Side-chain preferences of a minibinder against a Chloroflexota peptidyl-prolyl cis-trans isomerase

The surface that the binder covers on this Chloroflexota peptidyl-prolyl cis-trans isomerase is made of hydrophobic and aromatic side chains from strands and a helix, bordered by loops that offer backbone groups for hydrogen bonding. A 69-residue minibinder lies across it, mainly using its first helix and second strand. All structures and binding effects described here are inferred by computation, and none has been observed in an experiment.

Target sequence: MHACLSQLKTTPTPTAGSANPPALTGTPVNLSGGLQYYDVRVGCGPAAQSGSNVSLEYTSWLKRRGKKFDSSYDRQGQPLTFQLGQGKVIPGFDQGLDGMKQGGERIIIIPPALGYGAQANGPIPANSVLIFDVVMGSIS

Starting binder sequence: MSATVPRTGTLATIAAEAIRLVRERDPDAEILFAFAMFDSDDEATVDAQVRTADGRREVELVRFRRVDQ

A model of the two together, with the target as the first chain:
């Protein structure tokens, strides 16, 4: 695992913690329910799956107008840790992380039905599409 | 802060309830985002991020026990 991390040690993308969402280039992977993702960087080692304990950093924006609303980097880089595939987080996040490998970076486009749906959340309007940029740390 | 929510609630509705409770306690709070997670079948936690009047970002932690209605 340590050797894998050193081999993947690259400059983070300019979108990590950034006020602006990443440019969405190339062809996304399409998942159920309109969920999509783009692998910016494929990590290495075992893939995360349902039941895995993951530790990751993320930044999130509204797709409309590109407004940032949350980032783990803004909380002194404290990673988010949870057990994947158990419904601990919103469904699009839980489903969109499946298959990520340690050190990978993925952009996940979450339609409202897999996010906050019809419920507004502070400045997040009802029926918003969300963009998450995720850097996967440890997987166990 | 502690409260209850129906066991059938989603993270979206639980986040909304946390926002309502924070605003009841502090009507002038600017809510930036409420991040909700389930901790177990019986508990959820919301980190409600607020901006204070002096411009600082703070987190109001709201813990929910999930109950049968």

Along the binder's second strand, Phe33 rests among the target's Phe69, Asp70, Tyr116, Asn121 and Ile124, Phe35 meets Leu80, and Met37 meets Phe82 and Val89. The same strand makes backbone hydrogen bonds to the target's Lys88 and Asn121. The binder's helix lies against two target loops, around Val89 and Gln119. Each variant carries a swap in the binder and is compared with the parent, the best design so far, which at first is the starting design.

The M37D variant scores far below the parent. The binder's Met37 lies against the target's Phe82 and Val89, whereas with aspartate no reliable complex is predicted. A short, charged side chain is probably unable to fill this hydrophobic space and costly to remove from water.

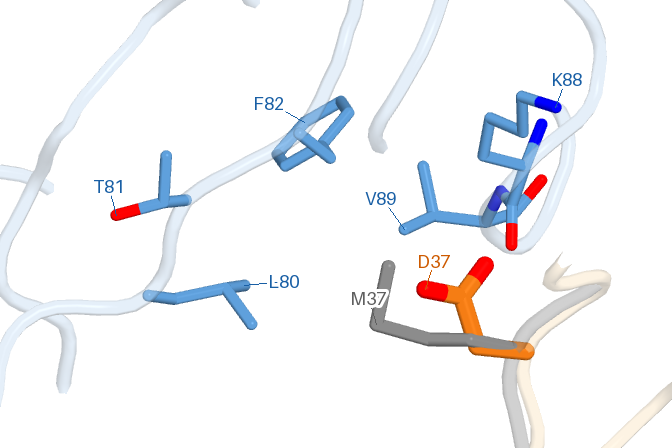
M37D laid onto the parent's pose near target Leu80, Phe82 and Val89, with the old side chain gray, the new one orange and target residues blue. These views use one predicted model apiece and draw its polar contacts as dashes; the text follows the consensus of the predictions, so the two can differ.

With L11W, predicted affinity is much lower. Leucine in the binder's helix touches the target's Val89 and Ile90. Tryptophan keeps these, adds Gly87, Lys88 and Pro91, and hydrogen-bonds to the backbone of Lys88 and Val89. Elsewhere, however, binder Thr13 loses target Gln119 and binder Ile31 loses target Gly122. The large ring may gain its local contacts by unseating the rest of the binder.

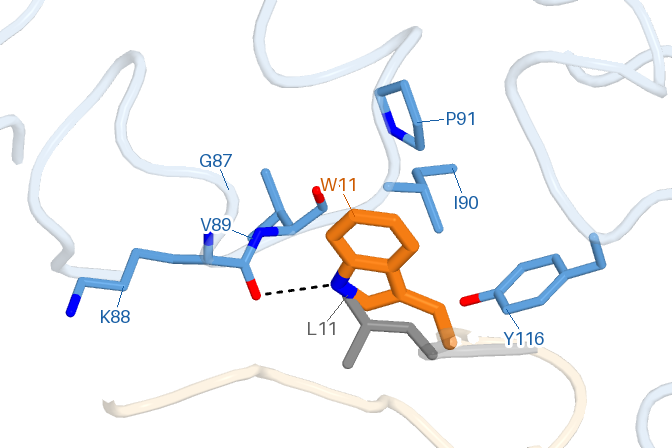
L11W beside the target's Gly87 to Pro91 segment and Tyr116.

A12R is expected to be a far weaker binder. The binder's Ala12 sits against the target's Tyr116 and Gln119, and the arginine variant finds no convincing placement. A spot that suits a methyl group likely has little room for a long, charged chain.

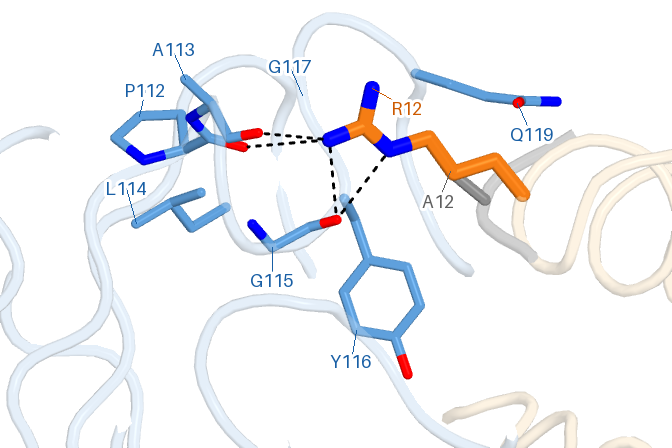
A12R with target residues including Gly115, Tyr116 and Gln119.

D39E leaves predicted affinity about the same, and the parent is retained. Aspartate and glutamate both make a backbone hydrogen bond to the target's Lys88. Lengthening the side chain while keeping its charge appears to leave that interaction undisturbed.

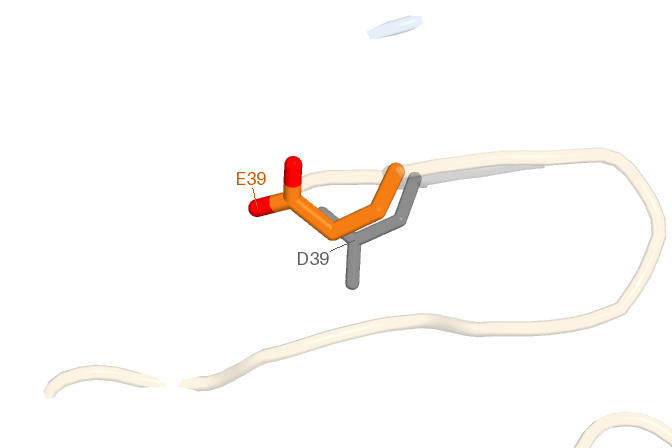
D39E, with no target residue near enough to be drawn.

The A36D variant is predicted to bind much more weakly. The binder's Ala36 only grazes the target's Lys88, yet aspartate leaves the complex without a dependable model, despite the nearby positive charge. So slight a contact does not explain the result, and the added bulk may disturb the binder's own strand.

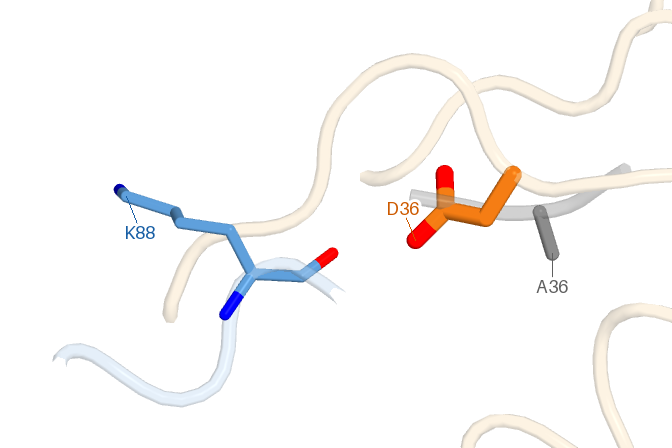
A36D laid onto the parent's pose beside target Lys88.

F33W scores far below the parent. The binder's phenylalanine is surrounded by the target's Phe69, Asp70, Tyr116, Asn121 and Ile124, and with tryptophan the binding position becomes uncertain. Both residues are aromatic, so the likely difficulty is fitting a larger ring system into this pocket.

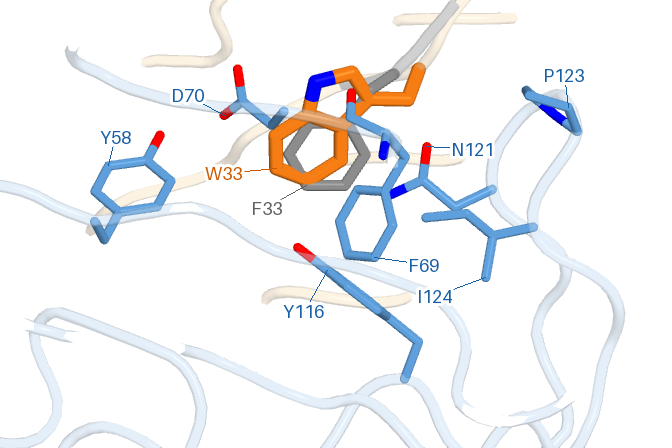
F33W among target residues including Phe69, Tyr116 and Ile124.

Predicted affinity is lower for I19E. Like isoleucine, glutamate leans on the target's Asn121, and it adds a hydrogen bond to the backbone of Gly122. However, binder Thr13 again parts from target Gln119, and binder Ile31 from target Gly122. The new bond apparently fails to repay those losses and the cost of putting a charge against the loop.

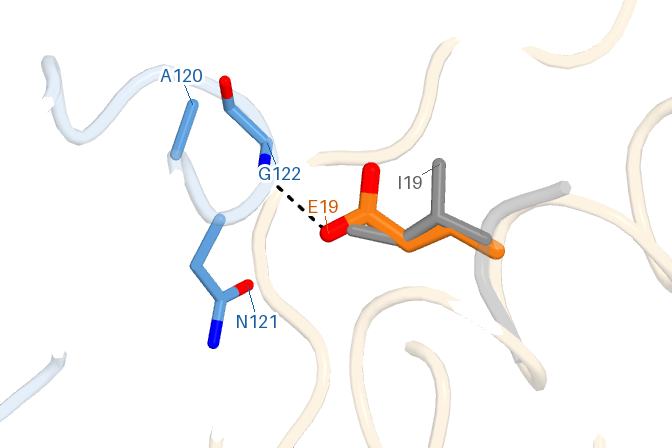
I19E next to target Ala120, Asn121 and Gly122.

L32Q is expected to be a much weaker binder than the parent. The binder's Leu32 brushes the target's Phe69 and Pro123, while glutamine keeps only the faint touch on Pro123. This small difference hardly accounts for the outcome. Leucine may provide hydrophobic support beside Phe33 that a polar amide cannot.

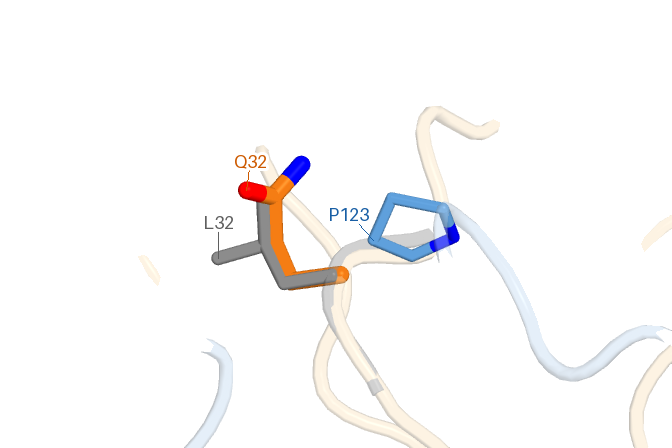
L32Q near target Pro123.

The Q49Y variant is predicted to bind more tightly and becomes the parent. Gln49, on the binder's third strand, hydrogen-bonds to the target's Asp70. Tyrosine gives up that bond and instead both lies against and hydrogen-bonds to the target's Arg75. The pairing plausibly suits arginine, which can rest on an aromatic ring and donate a hydrogen bond to a hydroxyl.

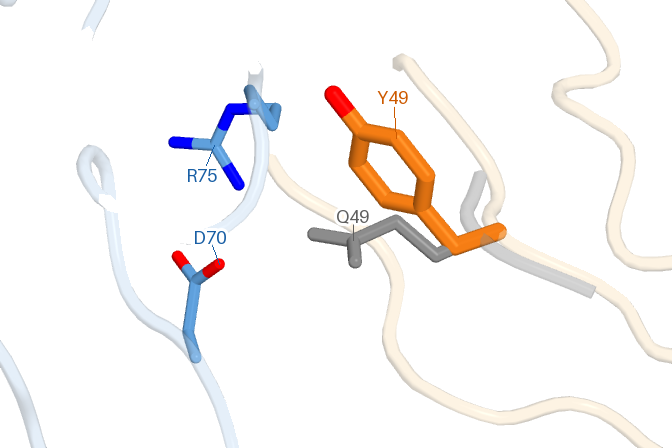
Q49Y with target Asp70 and Arg75.

A36V scores far below this new parent. Alanine's marginal contact with the target's Lys88 gives way to a complex that cannot be modelled with confidence. Valine is uncharged and normally comfortable in a strand, so its sharing aspartate's outcome suggests a limit on size at binder position 36.

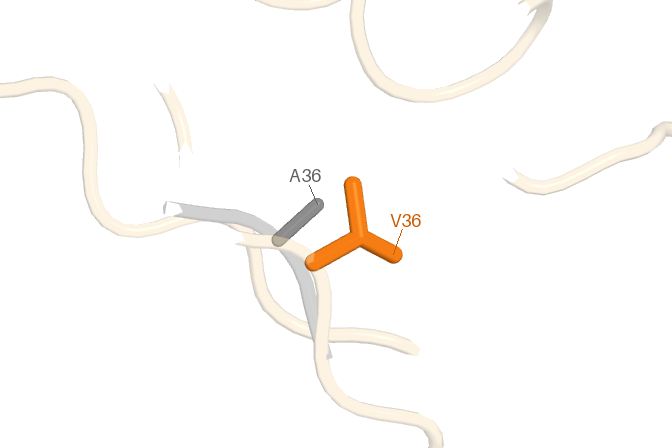
A36V, for which no target residue lies close enough to show.

With S40T, predicted affinity is essentially unchanged, and the swap is not carried forward. Serine and threonine each just reach the target's Lys88. The binder's Met37 picks up contacts with target Leu80 and Lys88, but these bring no evident benefit.

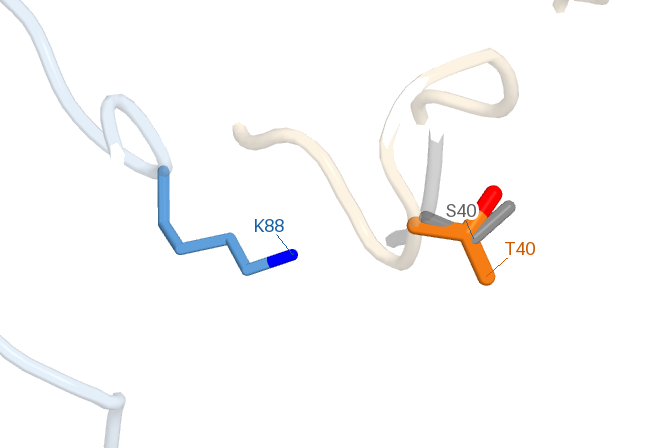
S40T beside target Lys88.

L32Q, now made in the Tyr49 parent, is predicted to bind more weakly. Once more the light touch on the target's Phe69 disappears while that on Pro123 remains, and here binder Ile31 also loses target Gly122. The penalty is smaller than before, but its recurrence in another background supports a preference for leucine.

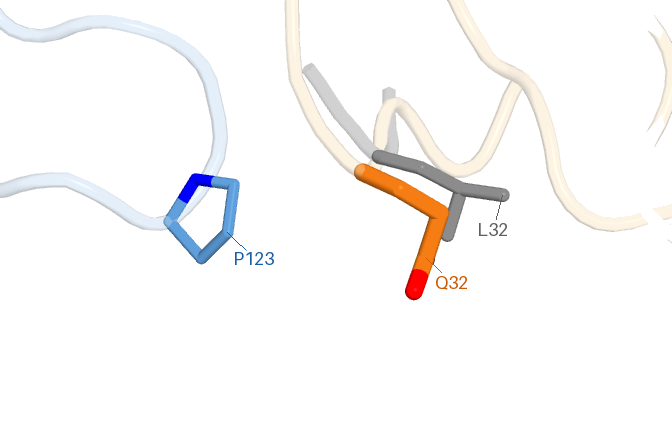
L32Q in the Tyr49 background, with target Pro123.

For Y49H, predicted affinity is far lower. Histidine still rests against the target's Arg75 but lacks the hydrogen bond that tyrosine makes. A ring alone seems insufficient at this binder position, and tyrosine's longer reach and hydroxyl are probably what make the pairing useful.

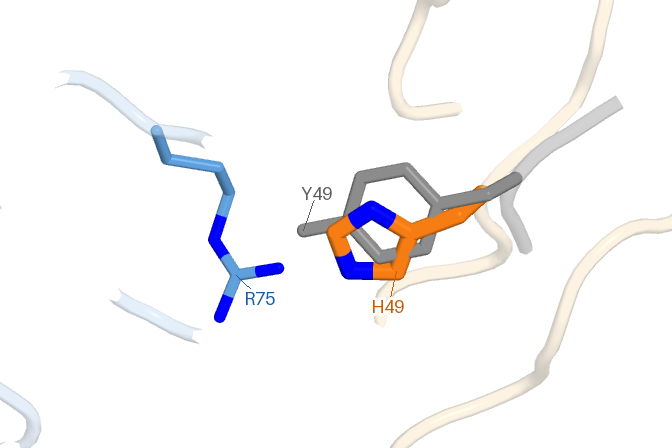
Y49H beside target Arg75.

The A12Y variant scores well below the parent, by a large margin. Where the binder's alanine fits against the target's Tyr116 and Gln119, tyrosine yields no trustworthy arrangement of the two chains. Tyrosine and arginine differ in chemistry but are both large, which points to crowding as the common cause.

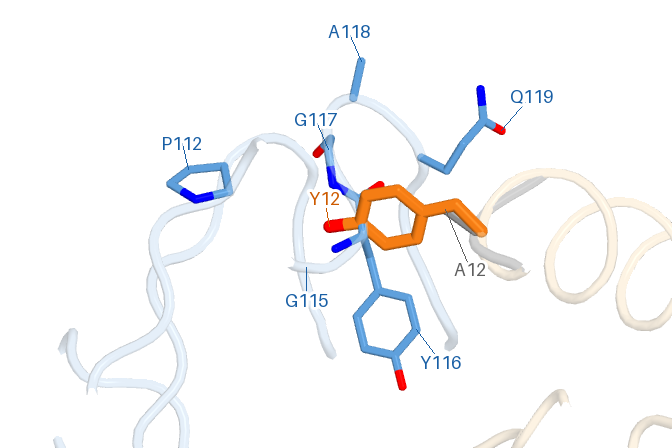
A12Y laid onto the parent's pose near target Gly115, Tyr116 and Gln119.

A16S is expected to be a weaker binder. In the parent, Ala16 of the binder's helix touches the target's Gln119. Serine preserves that contact and adds a hydrogen bond to the same residue, so the contacts do not explain the decline. Serine's lower helix propensity, or the cost of stripping water from its hydroxyl, may outweigh the bond.

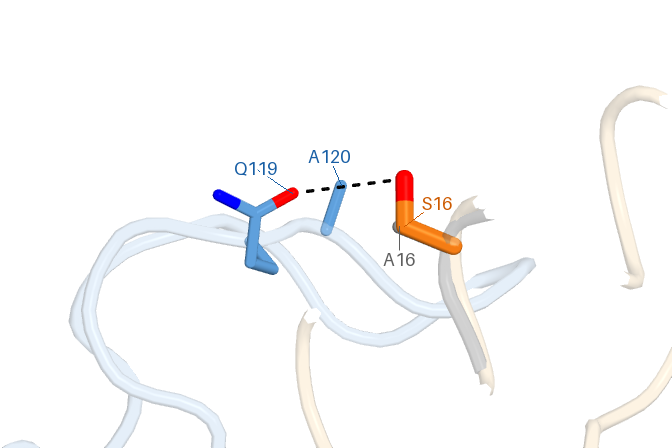
A16S next to target Gln119 and Ala120.

F38N scores above the parent and replaces it. The binder's Phe38 lies against the target's Lys88, and the two residues share a hydrogen bond between their backbones. Asparagine gives up the packing but keeps that bond and adds one to the backbone of target Gly87, while binder Met37 gains contact with target Leu80. A compact amide appears to suit this loop's backbone better than a ring does. The Gly87 bond is the likelier source of the gain, since the Leu80 contact also arises with S40T.

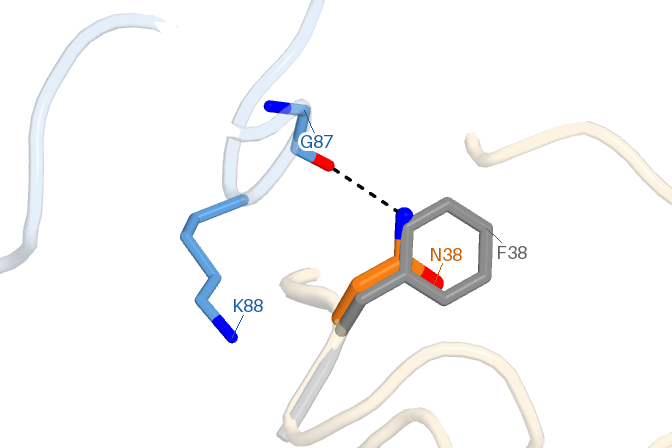
F38N with target Gly87 and Lys88.

The F33L variant is predicted to bind far more weakly. Phenylalanine's contacts with the target's Phe69, Asp70, Tyr116, Asn121 and Ile124 are replaced by an unreliable model of the complex. Leucine is hydrophobic but smaller and not flat. Together with the tryptophan result, this suggests a pocket closely matched to phenylalanine in size and shape.

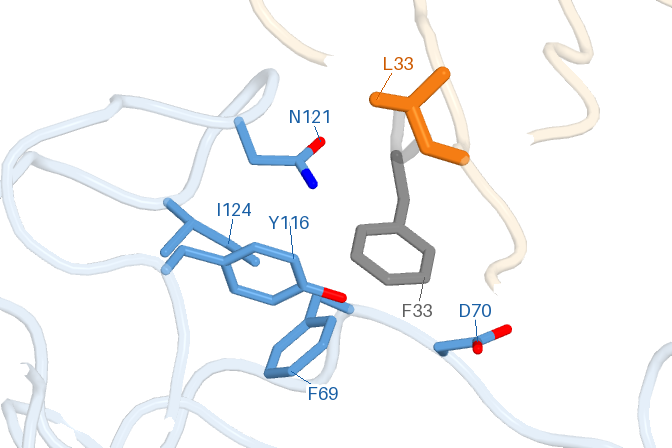
F33L laid onto the parent's pose among target Phe69, Asp70, Tyr116, Asn121 and Ile124.

The best design overall is therefore Q49Y+F38N. It scores far above the starting design, and its interface is predicted with confidence.

Final binder sequence: MSATVPRTGTLATIAAEAIRLVRERDPDAEILFAFAMNDSDDEATVDAYVRTADGRREVELVRFRRVDQ

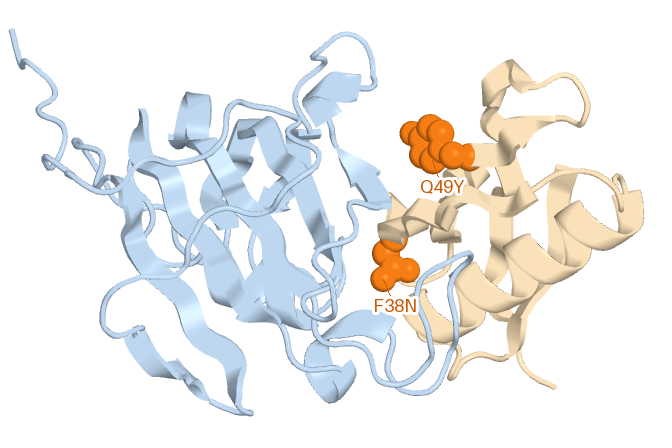
The final complex, with the target pale blue, the binder pale orange and the side chains changed by Q49Y+F38N as orange spheres.

Against this target, the predictions favor a closely fitted hydrophobic center with well-placed hydrogen bonds around it. The binder's second strand carries much of the interface, with phenylalanine at position 33 in the pocket by target Phe69, Tyr116 and Ile124, and methionine at 37 on target Leu80, Phe82 and Val89. Binder Phe35 also covers Leu80, although it is untested. Around this center, the preferred binder residues are asparagine at 38, for the backbone of target Gly87 and Lys88, and tyrosine at 49, for target Arg75. Conservative swaps at binder positions 39 and 40 make little difference.

The predictions also favor keeping alanine at binder positions 12, 16 and 36, leucine at 11 and 32, and isoleucine at 19. The changes to avoid are added bulk at 11, 12 and 36, a different size or shape at 33, and charged or polar replacements for the hydrophobic residues at 19, 32 and 37. An extra hydrogen bond is not enough by itself, and appears to help only when the rest of the binder stays seated and the new residue suits its place in the fold.